Scientist: The target is a type II toxin-antitoxin system HicA family toxin from Bacteroidota: MFKSRKITTFVVSNKNNMNRYKVKEVIKLLEEDGWVLMTTKGDHRQFKHPTKKGKVTVRGKPSETLDQFLLNSIWKQAGWR

The starting binder is a nanobody, numbered sequentially along its chain: QVQLQESGGGTVQPGGSLKLSCSAAPELVSGINDMGWFRQAPGQEREFVAGIEWDSGSAYYADSVKGRFTISRDNAMNAVYLQMNSVKAEDTAVYYCAALVFDDDDDFQSYERYWGQGTQVTVSS

Predicted complex (target, then binder):
């Protein structure tokens, strides 16, 4: 079975979901939930959703591991918490 | 100027308590989204310990410290605290204050992560 194609189907490899994700993995989760990259400035990527309010910003190289501050913020902005 | 200033590190016996403090420079305060603590033991990667959302006061913790450590904030003092109780030898590390700071323009949101210099906590019998 493929890993989740929608954010509501959680990644099984980490029960806390907030422990470890790479930039590329978070971008994939956002895209699977319908978020669209609208603007890139340097290494900052800003996403918007056609039906959800707000925006989500993800920074860094695709292979970089995001810290728990960034993960908490991204989850909140995306409506995943 | 120093962006984040930590204090309160030292030596504590197993089962004891210690309180760490961190204050943010005034230029960061308007953009603080989260503050918190990471730690690094010799030969280990830096690991998350505790964080707090600045506006809501909602705290979150690594599993290894839940029930033993409490993070709190003082918005008036622009400070965050880590109350460490029931400490164990495995808590020995350099503790780093961290801040996630946003600059949210109408057209574009940017952010930076800031680190303190670290304060040593040693749990020794």
């Amino acid at each position: 079975m493929f890993k989740s194609r929608k954010i509501t189907t959680f990644v099984v490899s980490n029960k806390n979901n907030m422990n470890r994700y790479k930039v590329k993995e978070v971008i994939k989760l956002l895209e699977e939930d319908g978020w669209v990259l609208m603007t890139t400035k340097g290494d900052h990527r800003q996403f918007k959703h056609p039906t959800k309010k707000g925006k989500v910003t993800v920074r860094g190289k695709p292979s970089e591991t995001l810290d728990q501050f960034l993960l908490n913020s991204i989850w909140k902005q995306a409506g995943w918490r | 100027q120093v962006q984040l200033q930590e204090s309160g590190g030292g030596t504590v016996q197993p089962g004891g308590s210690l309180k760490l403090s961190c204050s943010a420079a005034p230029e960061l305060v308007s953009g603080i989204n989260d503050m918190g603590w990471f730690r690094q033991a010799p030969g280990q990667e830096r690991e998350f310990v505790a964080g707090i959302e600045w506006d809501s006061g909602s705290a979150y913790y690594a599993d290894s410290v839940k029930g033993r450590f409490t993070i709190s904030r003082d918005n008036a003092m622009n400070a965050v605290y880590l109350q460490m109780n029931s400490v164990k030898a495995e808590d020995t590390a350099v503790y780093y204050c961290a801040a996630l700071v946003f600059d949210d323009d109408d057209d574009f949101q940017s952010y930076e992560r800031y680190w303190g210099q670290g304060t040593q906590v040693t749990v020794s019998s």

Colleague: All structures and outcomes here are computed predictions, not measurements.

Scientist: Quick check on G36P with D104N in the binder: predicted gain, loss, or wash?

Colleague: Loss. In CDR1, G36 only grazes target F69, whereas proline packs against it, and binder F48 loses its hold on that ring. In CDR3, asparagine gives up the salt bridge from D104 to target K55. Either replacement could be responsible. The starting design remains the parent.

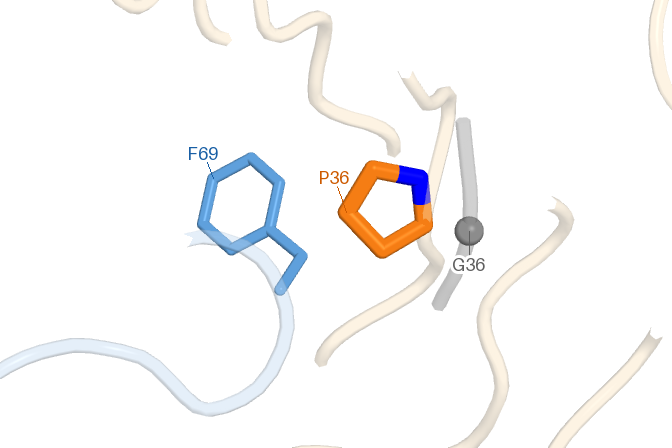
G36P beside target F69, with the old side chain gray, the new one orange and target residues blue. These views use one predicted model apiece and draw its polar contacts as dashes; the text counts only contacts that most of the models share.

Scientist: How does Y111D alter the modelled interaction with the target?

Colleague: It diminishes it. Y111, in CDR3, lies against target T57, R59 and L70 and makes backbone hydrogen bonds to H44 and R59. Aspartate keeps only contact with R59, forming a salt bridge while binder E112 loses its own. The added charge seems a poor substitute for the ring's broad packing.

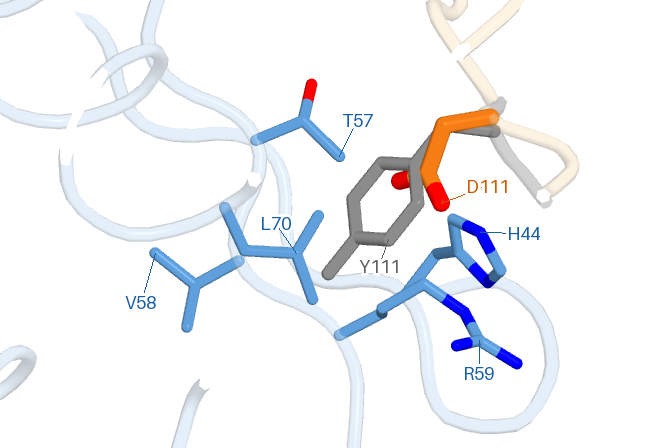
Y111D with target H44, T57, R59 and L70.

Scientist: Is predicted binding worse or better with G36V alone?

Colleague: Far worse. Valine presses on target F69, but binder D34 and F48 both lose contact with it. Glycine probably leaves room for that ring to settle among its neighbors, which would also fit the proline result.

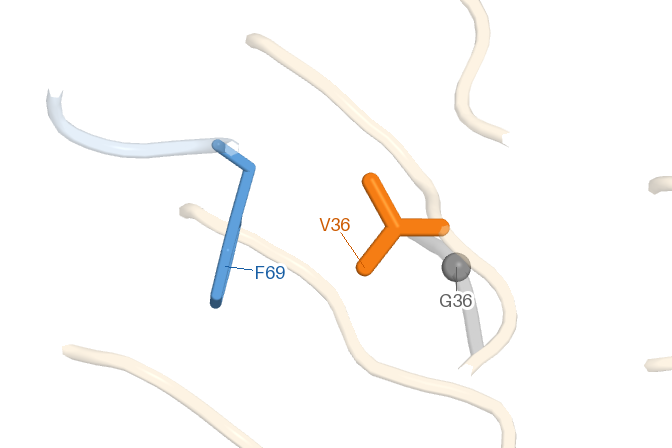
G36V with target F69.

Scientist: Is G36I with D104Y bad news for predicted binding?

Colleague: Yes, very bad. This variant has no reliable pose, so its contacts can't be read. Crowding near target F69 and removing the charge that pairs with target K55 are both plausible causes.

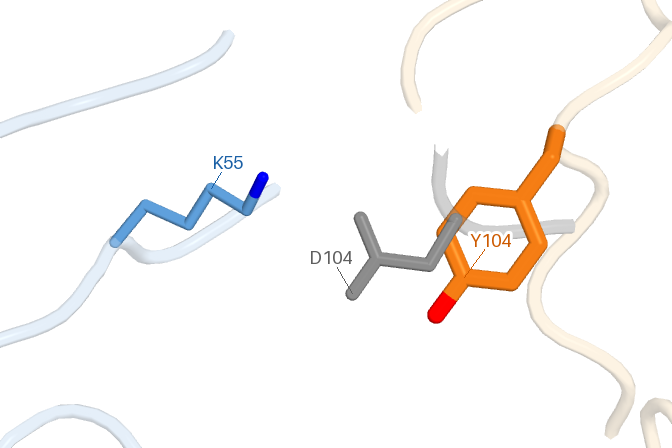
D104Y near target K55, with the variant laid onto the parent's pose.

Scientist: True or false: N33D, S56D and E112T together boost predicted affinity.

Colleague: True, it goes up, and this becomes the parent. In CDR1, N33 only brushes target S73, while aspartate hydrogen-bonds to it and forms a salt bridge with target K76. Binder D34 now pairs with K76 too. Position 56, in CDR2, makes no lasting contact before or after, and T112 gives up the salt bridge to target R59. More acid near K76 may help, but the trial can't apportion credit.

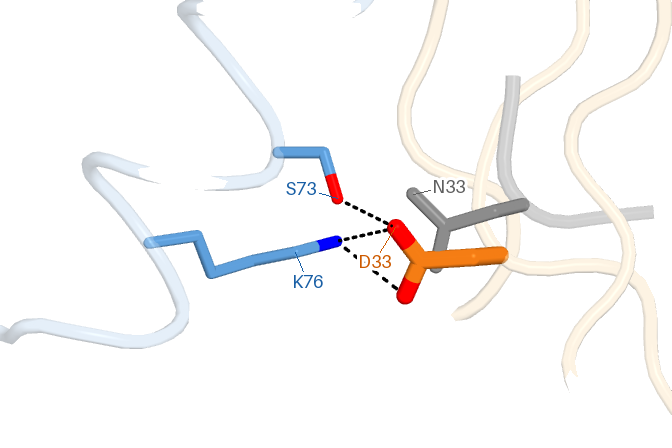
N33D with target S73 and K76.

Scientist: E53I, L100V and D107N together: predicted gain, loss, or wash?

Colleague: A large loss. E53, in CDR2, hydrogen-bonds to target N72 and forms salt bridges with K76 and R81, whereas isoleucine merely rests against R81. In CDR3, V100 still touches target F69 and L70, and position 107 shifts its backbone hydrogen bond from target Q46 to K55. The lost polar contacts at 53 are a likely cost, though not an isolated one.

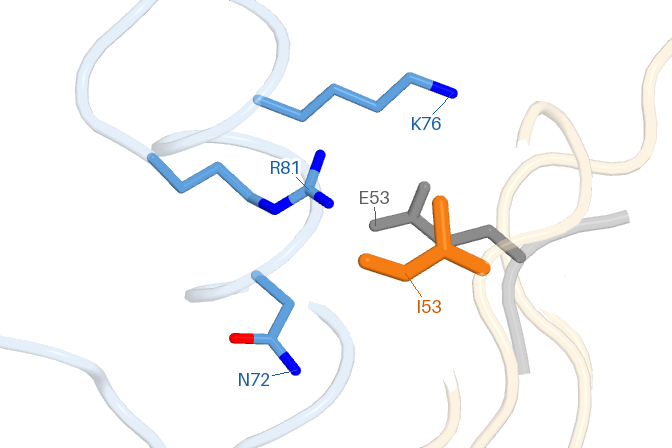
E53I with target N72, K76 and R81.

Scientist: What does L100M alone do to the computed interaction?

Colleague: It weakens it. Methionine packs on target F69 and L70 just as leucine does, so the contacts don't explain the drop. Leucine's branched, less flexible shape may fit this hydrophobic patch better.

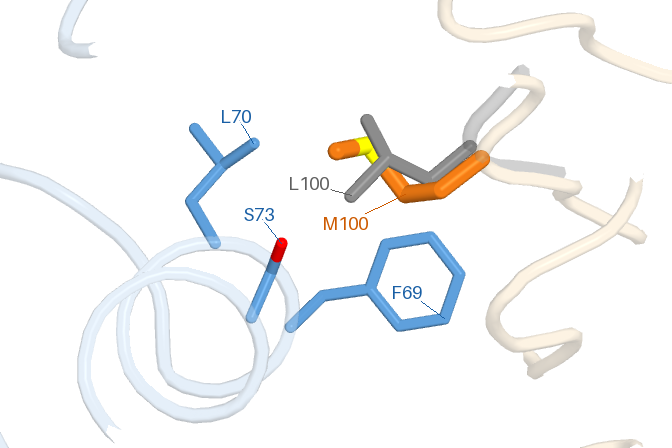
L100M with target F69, L70 and S73.

Scientist: Is modelled binding worse or better with E53Y?

Colleague: Better, and it becomes the parent. Tyrosine gives up glutamate's salt bridges but packs along target N72, K76 and R81, hydrogen-bonding to the side chain and backbone of N72. Binder D55 and D56 meanwhile pair with R81. A ring with a polar tip seems to suit these long side chains, while nearby acids supply the charge.

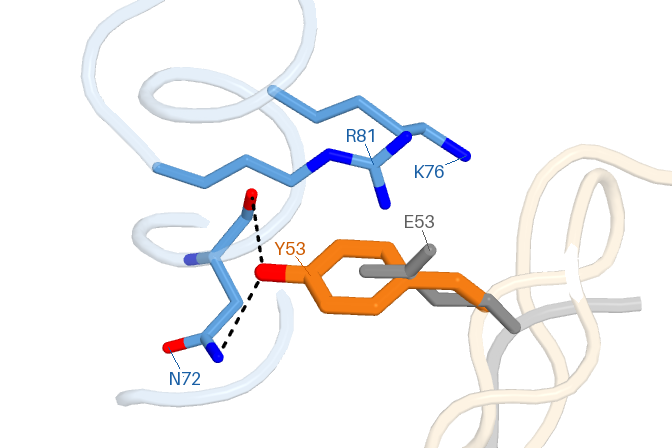
E53Y with target N72, K76 and R81.

Scientist: Is D33R with T112E bad news for predicted binding?

Colleague: No, it's good news, and this is the new parent. R33 drops aspartate's bonds to target S73 and K76 and only skims Q77, while E112 restores the salt bridge to target R59. Binder D34 takes over at S73, and binder D55 moves from R81 to K76. The restored bridge may drive the gain, but neither replacement is tested alone. Evidently an acid at 33 is dispensable here.

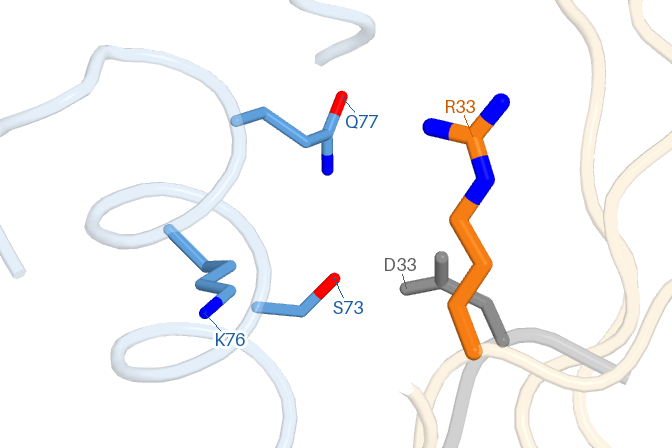
D33R with target S73, K76 and Q77.

Scientist: True or false: D104E raises predicted affinity.

Colleague: False; it stays about level, so the parent is kept. Glutamate preserves the salt bridge to target K55. Binder D107 gains bridges to target K48 and K55, and binder D105 loses its backbone hydrogen bond to K55. That flexible lysine seems to accept either length of acid.

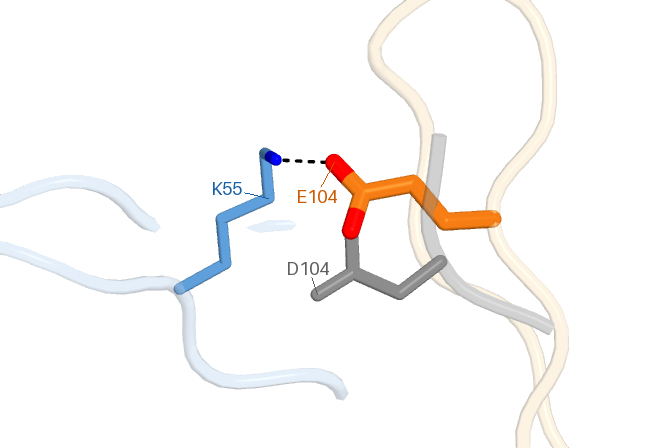
D104E with target K55.

Scientist: D34S, D55T and A99L together: predicted gain, loss, or wash?

Colleague: Loss. S34 stays against target F69 but lets go of S73, and T55 loses the salt bridge to target K76. Position 99, in CDR3, hardly reaches F69 as either residue. Binder Y53 also comes away from target N72, so the damage may be partly indirect, and this trial can't pin it on one replacement.

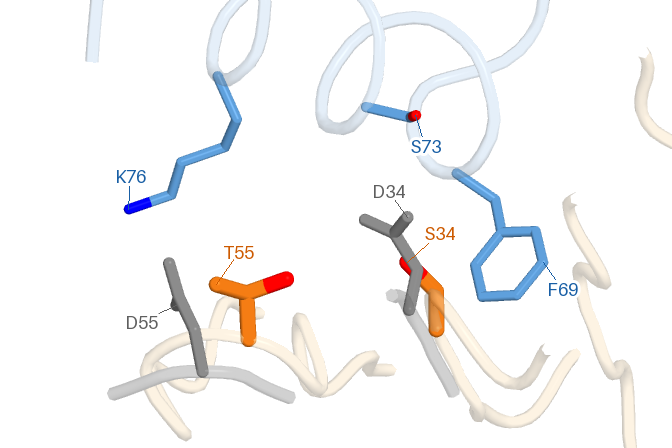
D34S and D55T with target F69, S73 and K76.

Scientist: How do Y53D and Q109N alter the modelled interaction?

Colleague: They diminish it greatly. D53 forms salt bridges with target K76 and R81 but loses tyrosine's contacts with N72. In CDR3, N109 keeps the backbone hydrogen bonds to target Q46 and T57, yet lacks glutamine's side-chain bonds to T57 and Q77. Both residues are shorter, and lost reach at either site could matter.

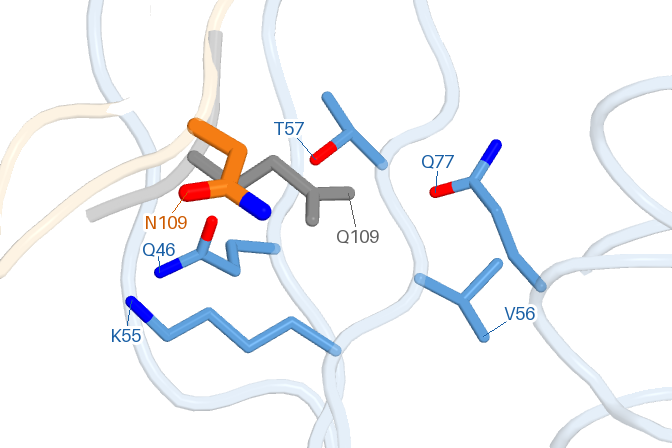
Q109N with target Q46, K55, T57 and Q77.

Scientist: Is predicted binding worse or better with D107S and Y111L?

Colleague: Far worse. L111 retains the backbone hydrogen bonds to target H44 and R59 but not the packing on T57, R59 and L70. S107 gains a backbone bond to target K55, which D107 scarcely touches, while binder D104, D105 and Q109 lose their contacts with that lysine. The missing ring is a reasonable suspect, given Y111D, though S107 may contribute.

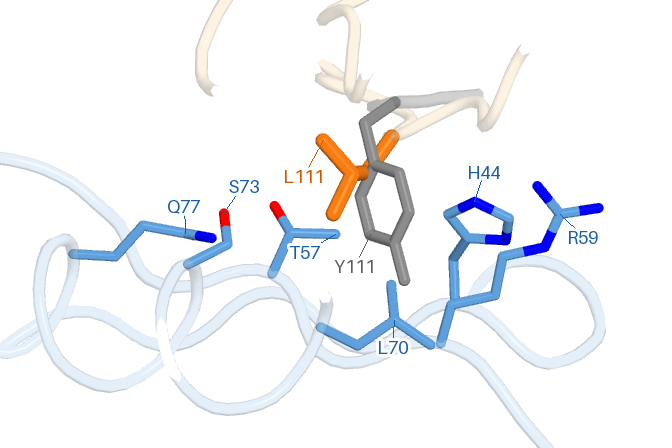
Y111L with target H44, T57, R59 and L70.

Scientist: Are A99T, L100Q and D106T together bad news for predicted binding?

Colleague: Yes. Q100 still meets target F69 and L70, but brings a polar amide to a hydrophobic surface, which may be costly. Positions 99 and 106 remain at the fringes of target F69 and K55, respectively. Binder A98 also loses contact with F69, and binder R113 with L70. No single replacement can be blamed.

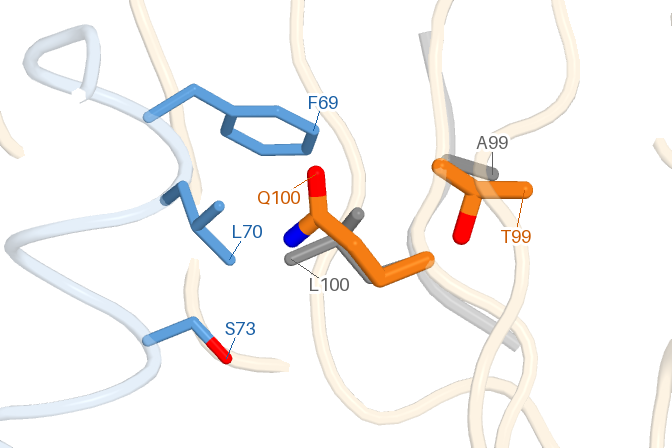
L100Q and A99T with target F69, L70 and S73.

Scientist: True or false: A99L with L100A boosts predicted affinity.

Colleague: False; it falls sharply. A100 touches target F69 but no longer reaches L70, and L99 adds no real packing. Binder D34 also leaves target S73, and Y53 loses a hydrogen bond to target N72. Moving the leucine one place along probably leaves the patch underfilled, though bulk at 99 could do harm of its own.

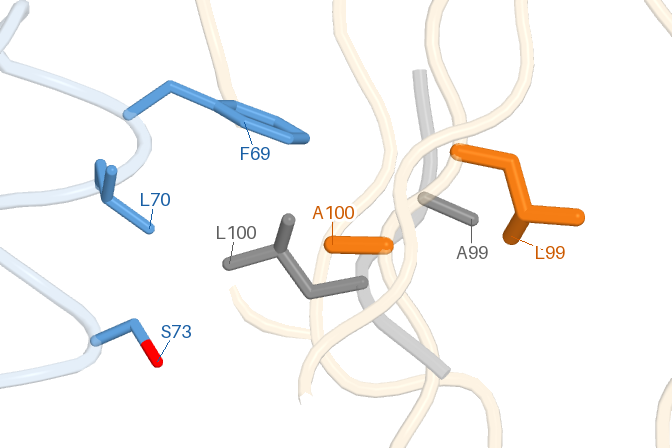
L100A and A99L with target F69, L70 and S73.

Scientist: Y111R: predicted gain, loss, or wash?

Colleague: Loss. Arginine keeps the backbone hydrogen bond to target H44 and bonds to the backbone of T57, but tyrosine's packing on T57, R59 and L70 disappears. Acidic, aliphatic and basic residues all lose packing here, which suggests the aromatic ring is what suits this site.

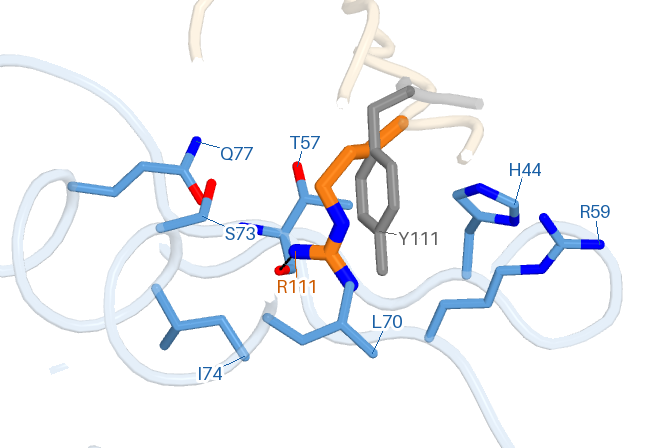
Y111R with target H44, T57, R59 and L70.

Scientist: How does D34S alone affect the computed interaction?

Colleague: It leaves it about the same, and the parent stands. Serine keeps the packing on target F69 and loses the contact with S73, which therefore seems to matter little. The earlier loss with D34S more likely involves D55T or A99L.

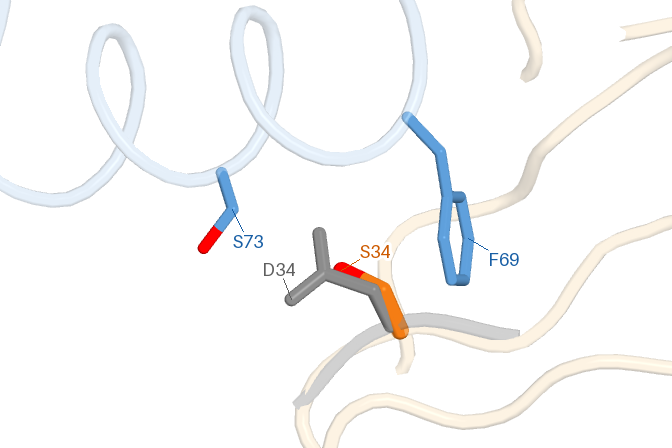
D34S with target F69 and S73.

Scientist: Which design comes out best overall?

Colleague: The current parent, predicted to bind far better than the start, with a confidently modelled interface. It carries N33R, E53Y and S56D, with E112 restored: QVQLQESGGGTVQPGGSLKLSCSAAPELVSGIRDMGWFRQAPGQEREFVAGIYWDDGSAYYADSVKGRFTISRDNAMNAVYLQMNSVKAEDTAVYYCAALVFDDDDDFQSYERYWGQGTQVTVSS

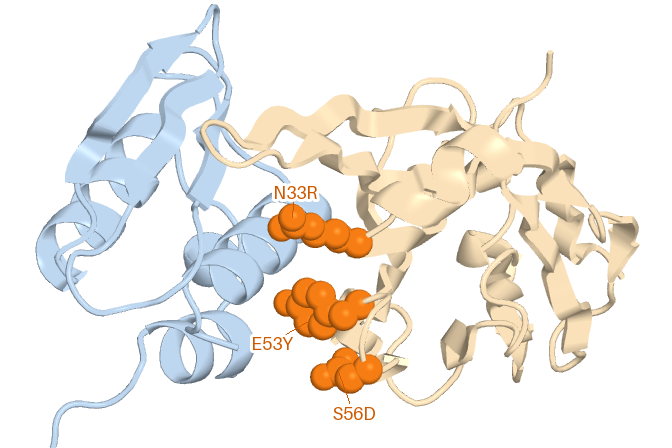
The whole final complex, with the target pale blue, the binder pale orange and side chains that differ from the start as orange spheres.

Scientist: What does this target want from a binder?

Colleague: The predictions favor a close hydrophobic fit around target F69, supplied by binder F38, F48, Y60, A98 and L100, with glycine at 36 leaving room. Leucine, which also covers target L70, fares best among the residues tried at 100.

They favor tyrosine at binder 111, against target T57, R59 and L70, and at binder 53, along target N72, K76 and R81. Binder Q109 hydrogen-bonds to target Q46, T57 and Q77, and F108 covers target T39, K41, H44 and Q46, although neither is tested alone.

Around these, the best model pairs acids with the target's basic residues: binder D55 and D56 with K76, E112 with R59, and D104 with K55, where glutamate serves about equally. Binder R113 pairs with target D67, and position 34 tolerates serine.

The predictions argue against adding bulk at 36, replacing L100, or trading either the 53 or the 111 tyrosine for a small acid, even when that buys a salt bridge.